# Nanobody substitutions against an Acholeplasma SprT-like protein

The target was the SprT-like domain-containing protein from Acholeplasma laidlawii.

Target sequence: MNNEKIIDIGTQIVSKILDFPIPELYIIEQSKLPNKEITGIYSFGENEIIFNEEWVNRSQWIEVIITVFHEMRHAYQGYCIRTKNRESAETIKAWESEINCYIMPSGKNNGIDDKSYLTQEIEIDAIAFAHWIVKKEFDLKTVIPDLIKKKVNEKIKTFEIIGITQINL

Starting nanobody, numbered sequentially along the chain: QVQLVESGGGLVQSGDSLRLSCTASGRIDLFSLLGWYRQAPGKRRELVADIFGRTSINYADSVKGRFTISRDNTKDTVYLQMNSLKPEDTAVYYCNAFNFETDQDYWGKGTQVTVSS

Computed backbone of the complex, before any changes:
Amino acid sequence: MNNEKIIDIGTQIVSKILDFPIPELYIIEQSKLPNKEITGIYSFGENEIIFNEEWVNRSQWIEVIITVFHEMRHAYQGYCIRTKNRESAETIKAWESEINCYIMPSGKNNGIDDKSYLTQEIEIDAIAFAHWIVKKEFDLKTVIPDLIKKKVNEKIKTFEIIGITQINL
Amino acid sequence: QVQLVESGGGLVQSGDSLRLSCTASGRIDLFSLLGWYRQAPGKRRELVADIFGRTSINYADSVKGRFTISRDNTKDTVYLQMNSLKPEDTAVYYCNAFNFETDQDYWGKGTQVTVSS
Repeated sequence: MNNEKIIDIGTQIVSKILDFPIPELYIIEQSKLPNKEITGIYSFGENEIIFNEEWVNRSQWIEVIITVFHEMRHAYQGYCIRTKNRESAETIKAWESEINCYIMPSGKNNGIDDKSYLTQEIEIDAIAFAHWIVKKEFDLKTVIPDLIKKKVNEKIKTFEIIGITQINL
Repeated sequence: QVQLVESGGGLVQSGDSLRLSCTASGRIDLFSLLGWYRQAPGKRRELVADIFGRTSINYADSVKGRFTISRDNTKDTVYLQMNSLKPEDTAVYYCNAFNFETDQDYWGKGTQVTVSS
């Protein structure tokens, strides 16, 4: 199975859980990307997700779907900003402020020690969300950098407590 | 090589209920995607319902609210509960399992469901 099916499944899962429309999705050759280390990235300005074709083809399905969950959470953040809905005004303002001053990962050490990138609230939120879904669906854990582990765990607990809409059969 | 065997099909009347079962010769918890498809005479095979992971379920619009898919990993079985059956539900129903790790797709041989007016 090519990992394009995994991308479709992952986007539909998050869109259904969070009840918002799927953005435009593109799979682009690595040579056409501005940074060859990009795996997947949501563009807040364009409301689209771009995936690195070579990375999609070489990666295990679980790594691909974790990235899909992460980028779809960013798409949800963008949706909330554009609609001023679904989240508190304080949360939306904080997310919008960070997006206007967004700090890209440096690319060094695969971003593991990238303090400025990792400590952004929009990234902590997306990391926590992806971990929560992966644990919920597969009983698996994601890798959480030590630098942000406490904040991410606190955010995961909020997802568990307040509940995101369950899909009933 | 995993084999899938469907059972529970038959002839019923409109409005009746029927429960299909699909039992695997191996562990179904190794499959991230399990599902039911159907094919009516002269039509293409279509998705009826699938389960991805533990809780991510998708239904065709034509069966939402009437059909329920579930899995029991302890019995290596996936089920399709079909309520309020209509003549339009008449088809051969196929069980499907997909393993994303090995990129392998498995199909049962199908079970006939016939709904009379």

All structures and outcomes here were computed, so each verdict reflects a predicted interface and not a measured affinity.

1. The starting nanobody, the initial template, received p.Phe100Tyr and p.Glu101Ser in CDR3, and predicted binding was reduced. Phe100 had rested against target Lys5, Ile6, Ile9 and Trp61, while Glu101 hydrogen-bonded to that tryptophan. The variant could not be placed reliably. A hydroxyl may have suited this largely nonpolar patch poorly, or serine may have been too short to keep the bond.

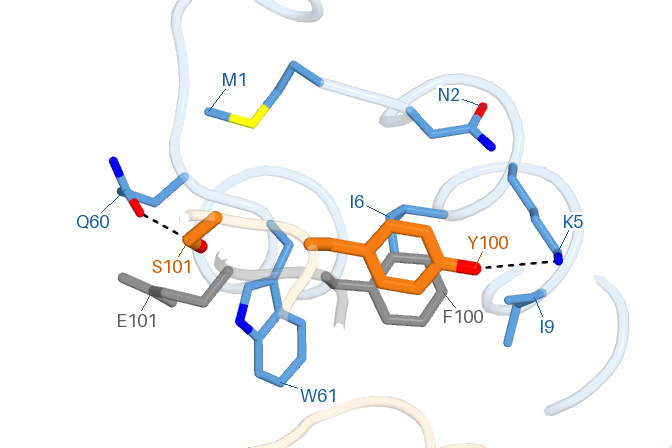
Binder p.Phe100Tyr and p.Glu101Ser near target Lys5, Ile6, Ile9 and Trp61, with old side chains gray, new ones orange and target residues blue. Dashes in these pictures mark polar contacts in a single prediction; some don't hold up in repeat predictions, and the text doesn't count them.

2. Pairing p.Tyr59Phe in CDR2 with p.Phe100Ile gave a design inferior by the score. Binder Tyr59 had no persistent target contact, so suspicion fell on position 100, where branched isoleucine might not replace a flat ring against target Trp61. With no dependable model of the complex, that remained an inference.

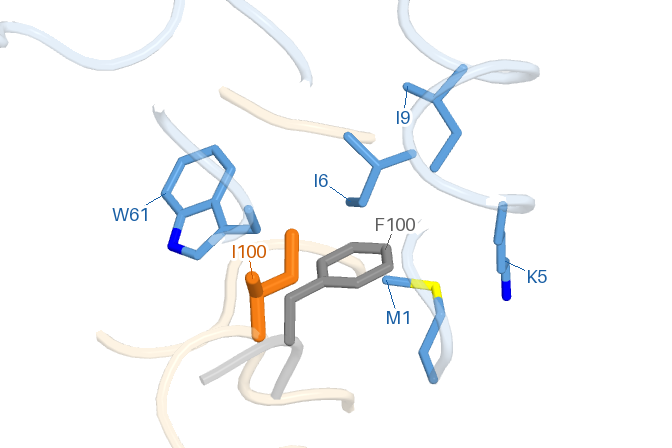
Binder p.Phe100Ile beside target Ile6, Ile9 and Trp61.

3. With p.Phe52Tyr in CDR2 and p.Asp103Met in CDR3, predicted binding was greatly reduced. Phe52 had sat among target Ile6, Ile9, Ile13, Trp61, Ile65 and Phe138, whereas Asp103 only grazed the target's N terminus. No convincing binding mode emerged. Burying a hydroxyl in that hydrophobic pocket between helices seemed the likelier cost.

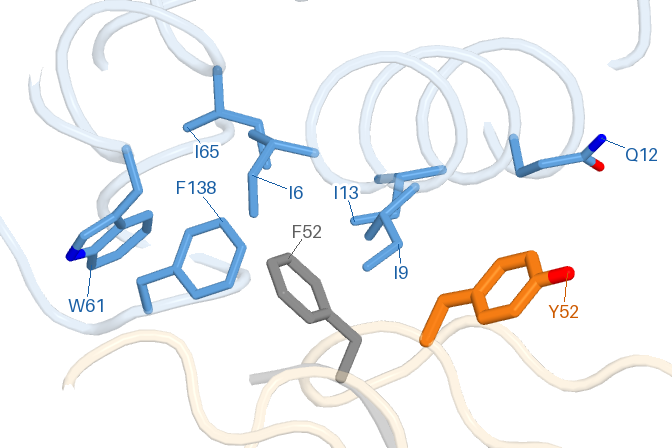
Binder p.Phe52Tyr among target Ile6, Ile9, Ile13, Trp61, Ile65 and Phe138.

4. The combination of p.Ser32Gly in CDR1 and p.Thr55Arg in CDR2 was far inferior by the score. Ser32 had touched target Trp61, and Thr55 had hydrogen-bonded to target Lys136 and Glu137. The new contacts were uncertain, but arginine could have brought an unwelcome positive charge near that lysine, and glycine could have loosened CDR1.

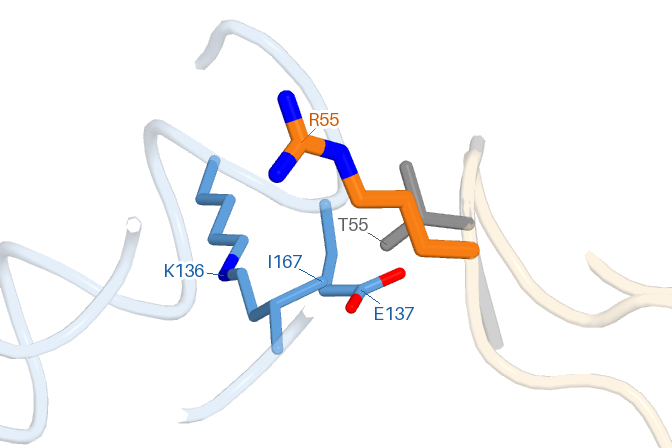
Binder p.Thr55Arg with target Lys136, Glu137 and Ile167.

5. The CDR2 substitutions p.Arg54Asn and p.Ser56Gly reduced predicted binding. Arg54 had bonded through its backbone to target Glu137 and formed a salt bridge with target Asp139. Ser56 had touched target Ile13 and hydrogen-bonded to the same glutamate. The variant's placement was unresolved, and losing either the charge or the serine side chain could have contributed.

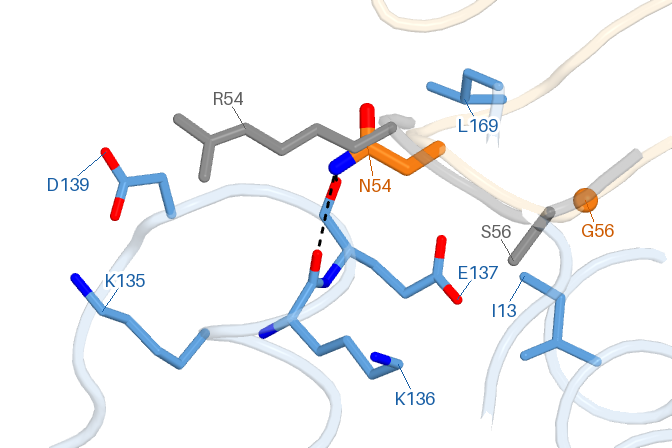
Binder p.Arg54Asn and p.Ser56Gly near target Ile13, Glu137 and Asp139.

6. When p.Thr55Arg was paired with p.Phe98Met in CDR3, predicted binding was sharply reduced. Binder Phe98 had made no lasting contact, and again no trustworthy complex was obtained. Two large losses sharing Arg55 suggested that it disturbed the bonds to target Lys136 and Glu137, although it was never tested alone.

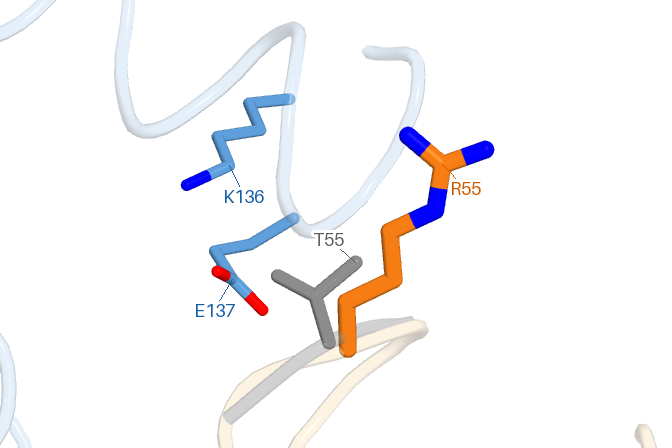
Binder p.Thr55Arg beside target Lys136 and Glu137.

7. In CDR3, p.Phe98Gln and p.Asp103Leu left predicted binding essentially unchanged. Gln98 gained a hydrogen bond to target Lys5, while Leu103 only brushed target Asn2. Binder Leu30 and Phe31 picked up aromatic neighbours on the target, but Phe52 lost target Ile13 and Ile65, and Thr55 lost its bond to target Lys136. Gains and losses apparently balanced, and the template was retained.

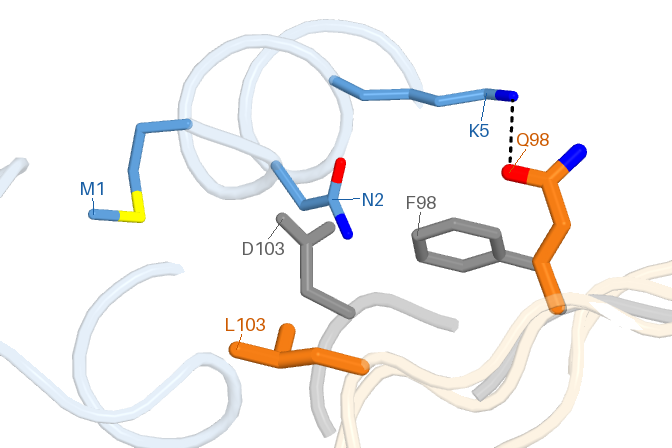
Binder p.Phe98Gln and p.Asp103Leu near target Met1, Asn2 and Lys5.

8. Introducing p.Ile57Thr in CDR2 and p.Glu101Asp in CDR3 improved predicted binding. Thr57 kept the backbone hydrogen bond to target Lys16, while the shorter Asp101 only skimmed target Trp61, to which glutamate had hydrogen-bonded. These contacts did not explain the gain, and neither substitution could be credited separately. Both were carried forward in the new template.

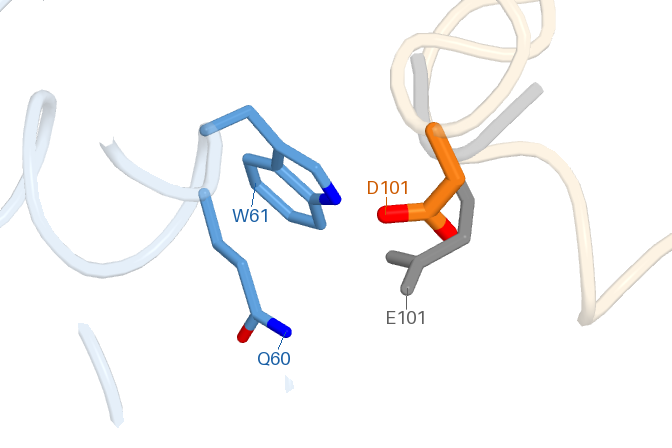
Binder p.Glu101Asp beside target Gln60 and Trp61.

9. A variant carrying p.Ser56Gly and p.Phe100Tyr was inferior to this template by the score. Gly56 gave up serine's hydrogen bond to target Glu137 and scarcely reached target Ile13. Tyr100 stayed against target Ile6 and Trp61 but exchanged target Lys5 for Met1, bonding to its backbone. The nanobody shifted, and its Phe52 lost target Ile13. New contacts elsewhere apparently did not compensate.

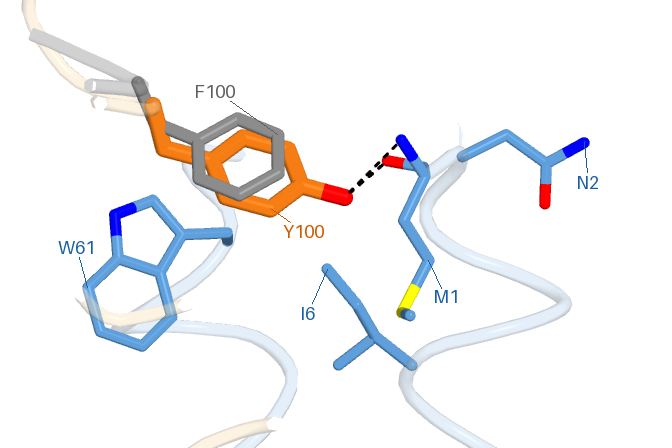
Binder p.Phe100Tyr near target Met1, Ile6 and Trp61, with the old binder superimposed on the new pose.

10. Combining p.Phe100Tyr with p.Asp103Gln greatly reduced predicted binding. In the template, Phe100 lay against target Lys5, Ile6 and Trp61, and Asp103 against target Asn2. The variant had no reliable orientation. Every design containing Tyr100 had fared worse, which suggested a preference for the plain ring, though each carried a second substitution.

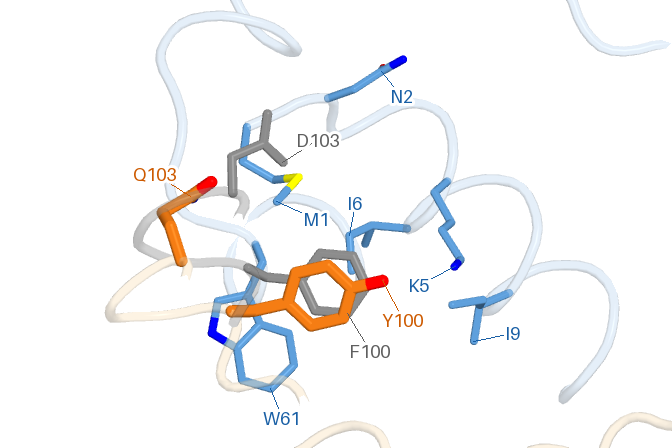
Binder p.Phe100Tyr and p.Asp103Gln with target Asn2, Lys5, Ile6 and Trp61.

11. The pair p.Thr55Ser and p.Asp101Lys proved far inferior by the score. Serine retained a hydroxyl that might bond to target Lys136 and Glu137, but lacked the methyl group that may have helped orient it. Lysine reversed the charge at a position just touching target Trp61. Without a credible complex, the two effects could not be separated.

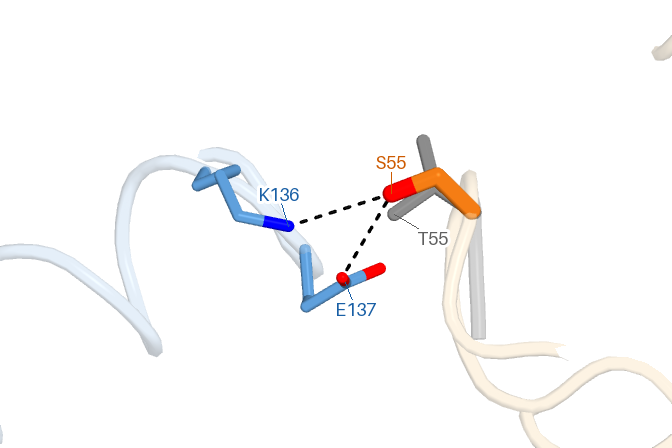
Binder p.Thr55Ser next to target Lys136 and Glu137.

12. After p.Arg54Thr and p.Asp103Glu, predicted binding was greatly reduced. Arg54 had lain along target Glu137 and held it through backbone hydrogen bonds, while Asp103 touched target Asn2. The new arrangement was uncertain. Branched threonine might have distorted the CDR2 backbone, although the longer glutamate could also have contributed.

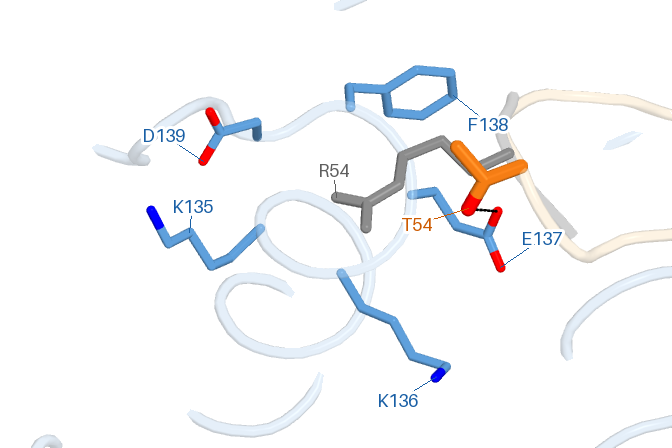
Binder p.Arg54Thr alongside target Lys136, Glu137, Phe138 and Asp139.

13. With p.Thr55Tyr and p.Phe98Gln, predicted binding was about unchanged. Tyr55 replaced threonine's side-chain hydrogen bonds with packing against target Lys136 and Glu137, while keeping the backbone bond to the latter. Gln98 traded contact with target Asn2 for a hydrogen bond to target Lys5, and binder Phe52 and Phe100 lost some packing. Position 55 could evidently accommodate bulk, but neither substitution was kept.

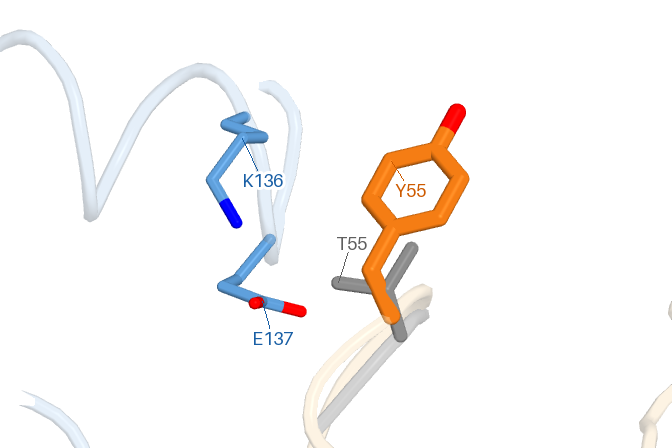
Binder p.Thr55Tyr beside target Lys136 and Glu137.

14. Together, p.Leu33Phe in CDR1 and p.Phe52Leu made the nanobody far inferior by the score. Leu33 had lightly touched target Lys5 and Ile9, while Phe52 occupied the hydrophobic pocket. The variant could not be positioned with confidence. Leucine may have underfilled the pocket, or the new ring at position 33 may have crowded its edge.

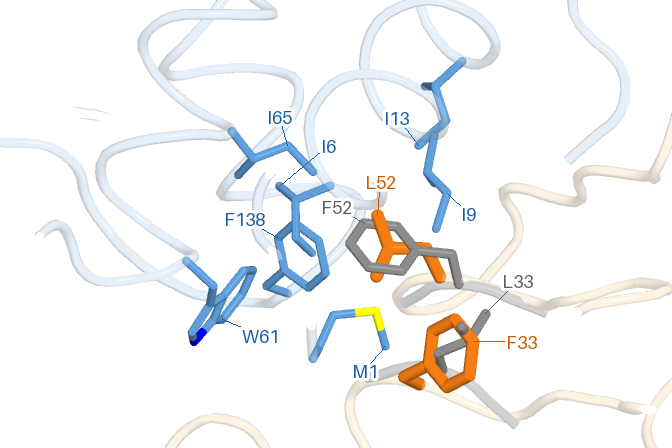
Binder p.Leu33Phe and p.Phe52Leu near target Ile9, Ile13, Trp61, Ile65 and Phe138.

15. The neighbouring substitutions p.Ser56Thr and p.Thr57Glu reduced predicted binding. Thr56 preserved serine's contact with target Ile13 and its bond to target Glu137, but Glu57 lost the backbone bond to target Lys16 and formed no salt bridge in return. Packing around binder Phe52 also rearranged. The local changes pointed tentatively to position 57.

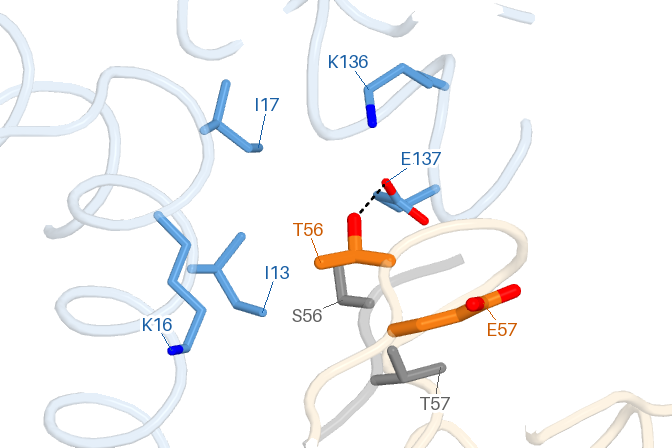
Binder p.Ser56Thr and p.Thr57Glu with target Ile13, Lys16 and Glu137.

16. With p.Asp29Asn in CDR1 and p.Ser56Ile, predicted binding was greatly improved. Ile56 surrendered serine's hydrogen bond but packed against target Ile13, Ile17 and Glu137, while residue 29 had no stable contact before or after. Binder Leu30 and Phe31 both gained contact with target Phe138, and the latter with target Trp61, as binder Ser32, Phe52 and Phe100 lost some packing. Broader hydrophobic coverage by Ile56 was a plausible cause, though Asn29 might have helped reposition CDR1. Both substitutions entered the template.

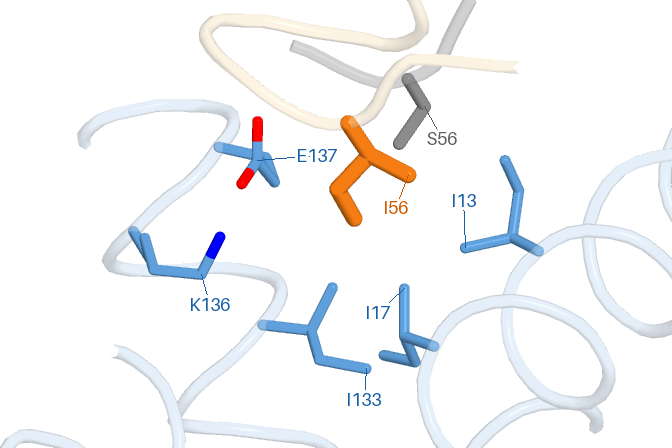
Binder p.Ser56Ile among target Ile13, Ile17, Ile133 and Glu137.

The best design came from trial 16. It carried p.Asp29Asn, p.Ser56Ile, p.Ile57Thr and p.Glu101Asp, and was far superior to the starting nanobody by the score, with a confidently predicted interface.

Final sequence: QVQLVESGGGLVQSGDSLRLSCTASGRINLFSLLGWYRQAPGKRRELVADIFGRTITNYADSVKGRFTISRDNTKDTVYLQMNSLKPEDTAVYYCNAFNFDTDQDYWGKGTQVTVSS

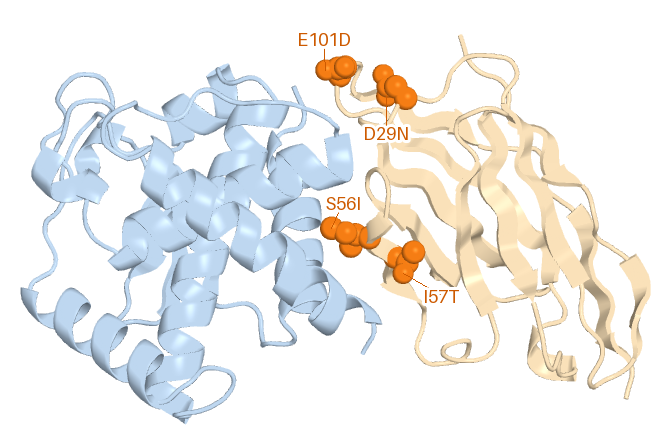
The final complex, with the target pale blue, the binder pale orange and side chains differing from the start as orange spheres.

The predictions favored nonpolar side chains over the target's hydrophobic helical surface. In the final model, binder Phe52 sat among target Ile9, Ile13, Ile65, Phe69 and Phe138, and binder Ile56 extended the coverage to target Ile17. Binder Phe31 and Phe100 covered target Trp61 and Phe138, with further packing from binder Leu30, Leu33 and Phe98.

Around this core, the predictions favored polar anchors. The backbones of binder Arg54 and Thr55 held target Glu137, and the arginine paired with target Asp139. Binder Asp101, Asp103 and Asp105 met target Trp61, Asn2 and Lys5, respectively. Tyrosine at binder position 55, glutamine at 98 and leucine at 103 appeared tolerable, without a net gain.

The binder changes to avoid, by these predictions, were replacing Phe52, Arg54 or Phe100, placing positive charge at 55 or 101, trimming 56 to glycine and putting glutamate at 57. Because substitutions always came in pairs, each of these preferences remained an inference.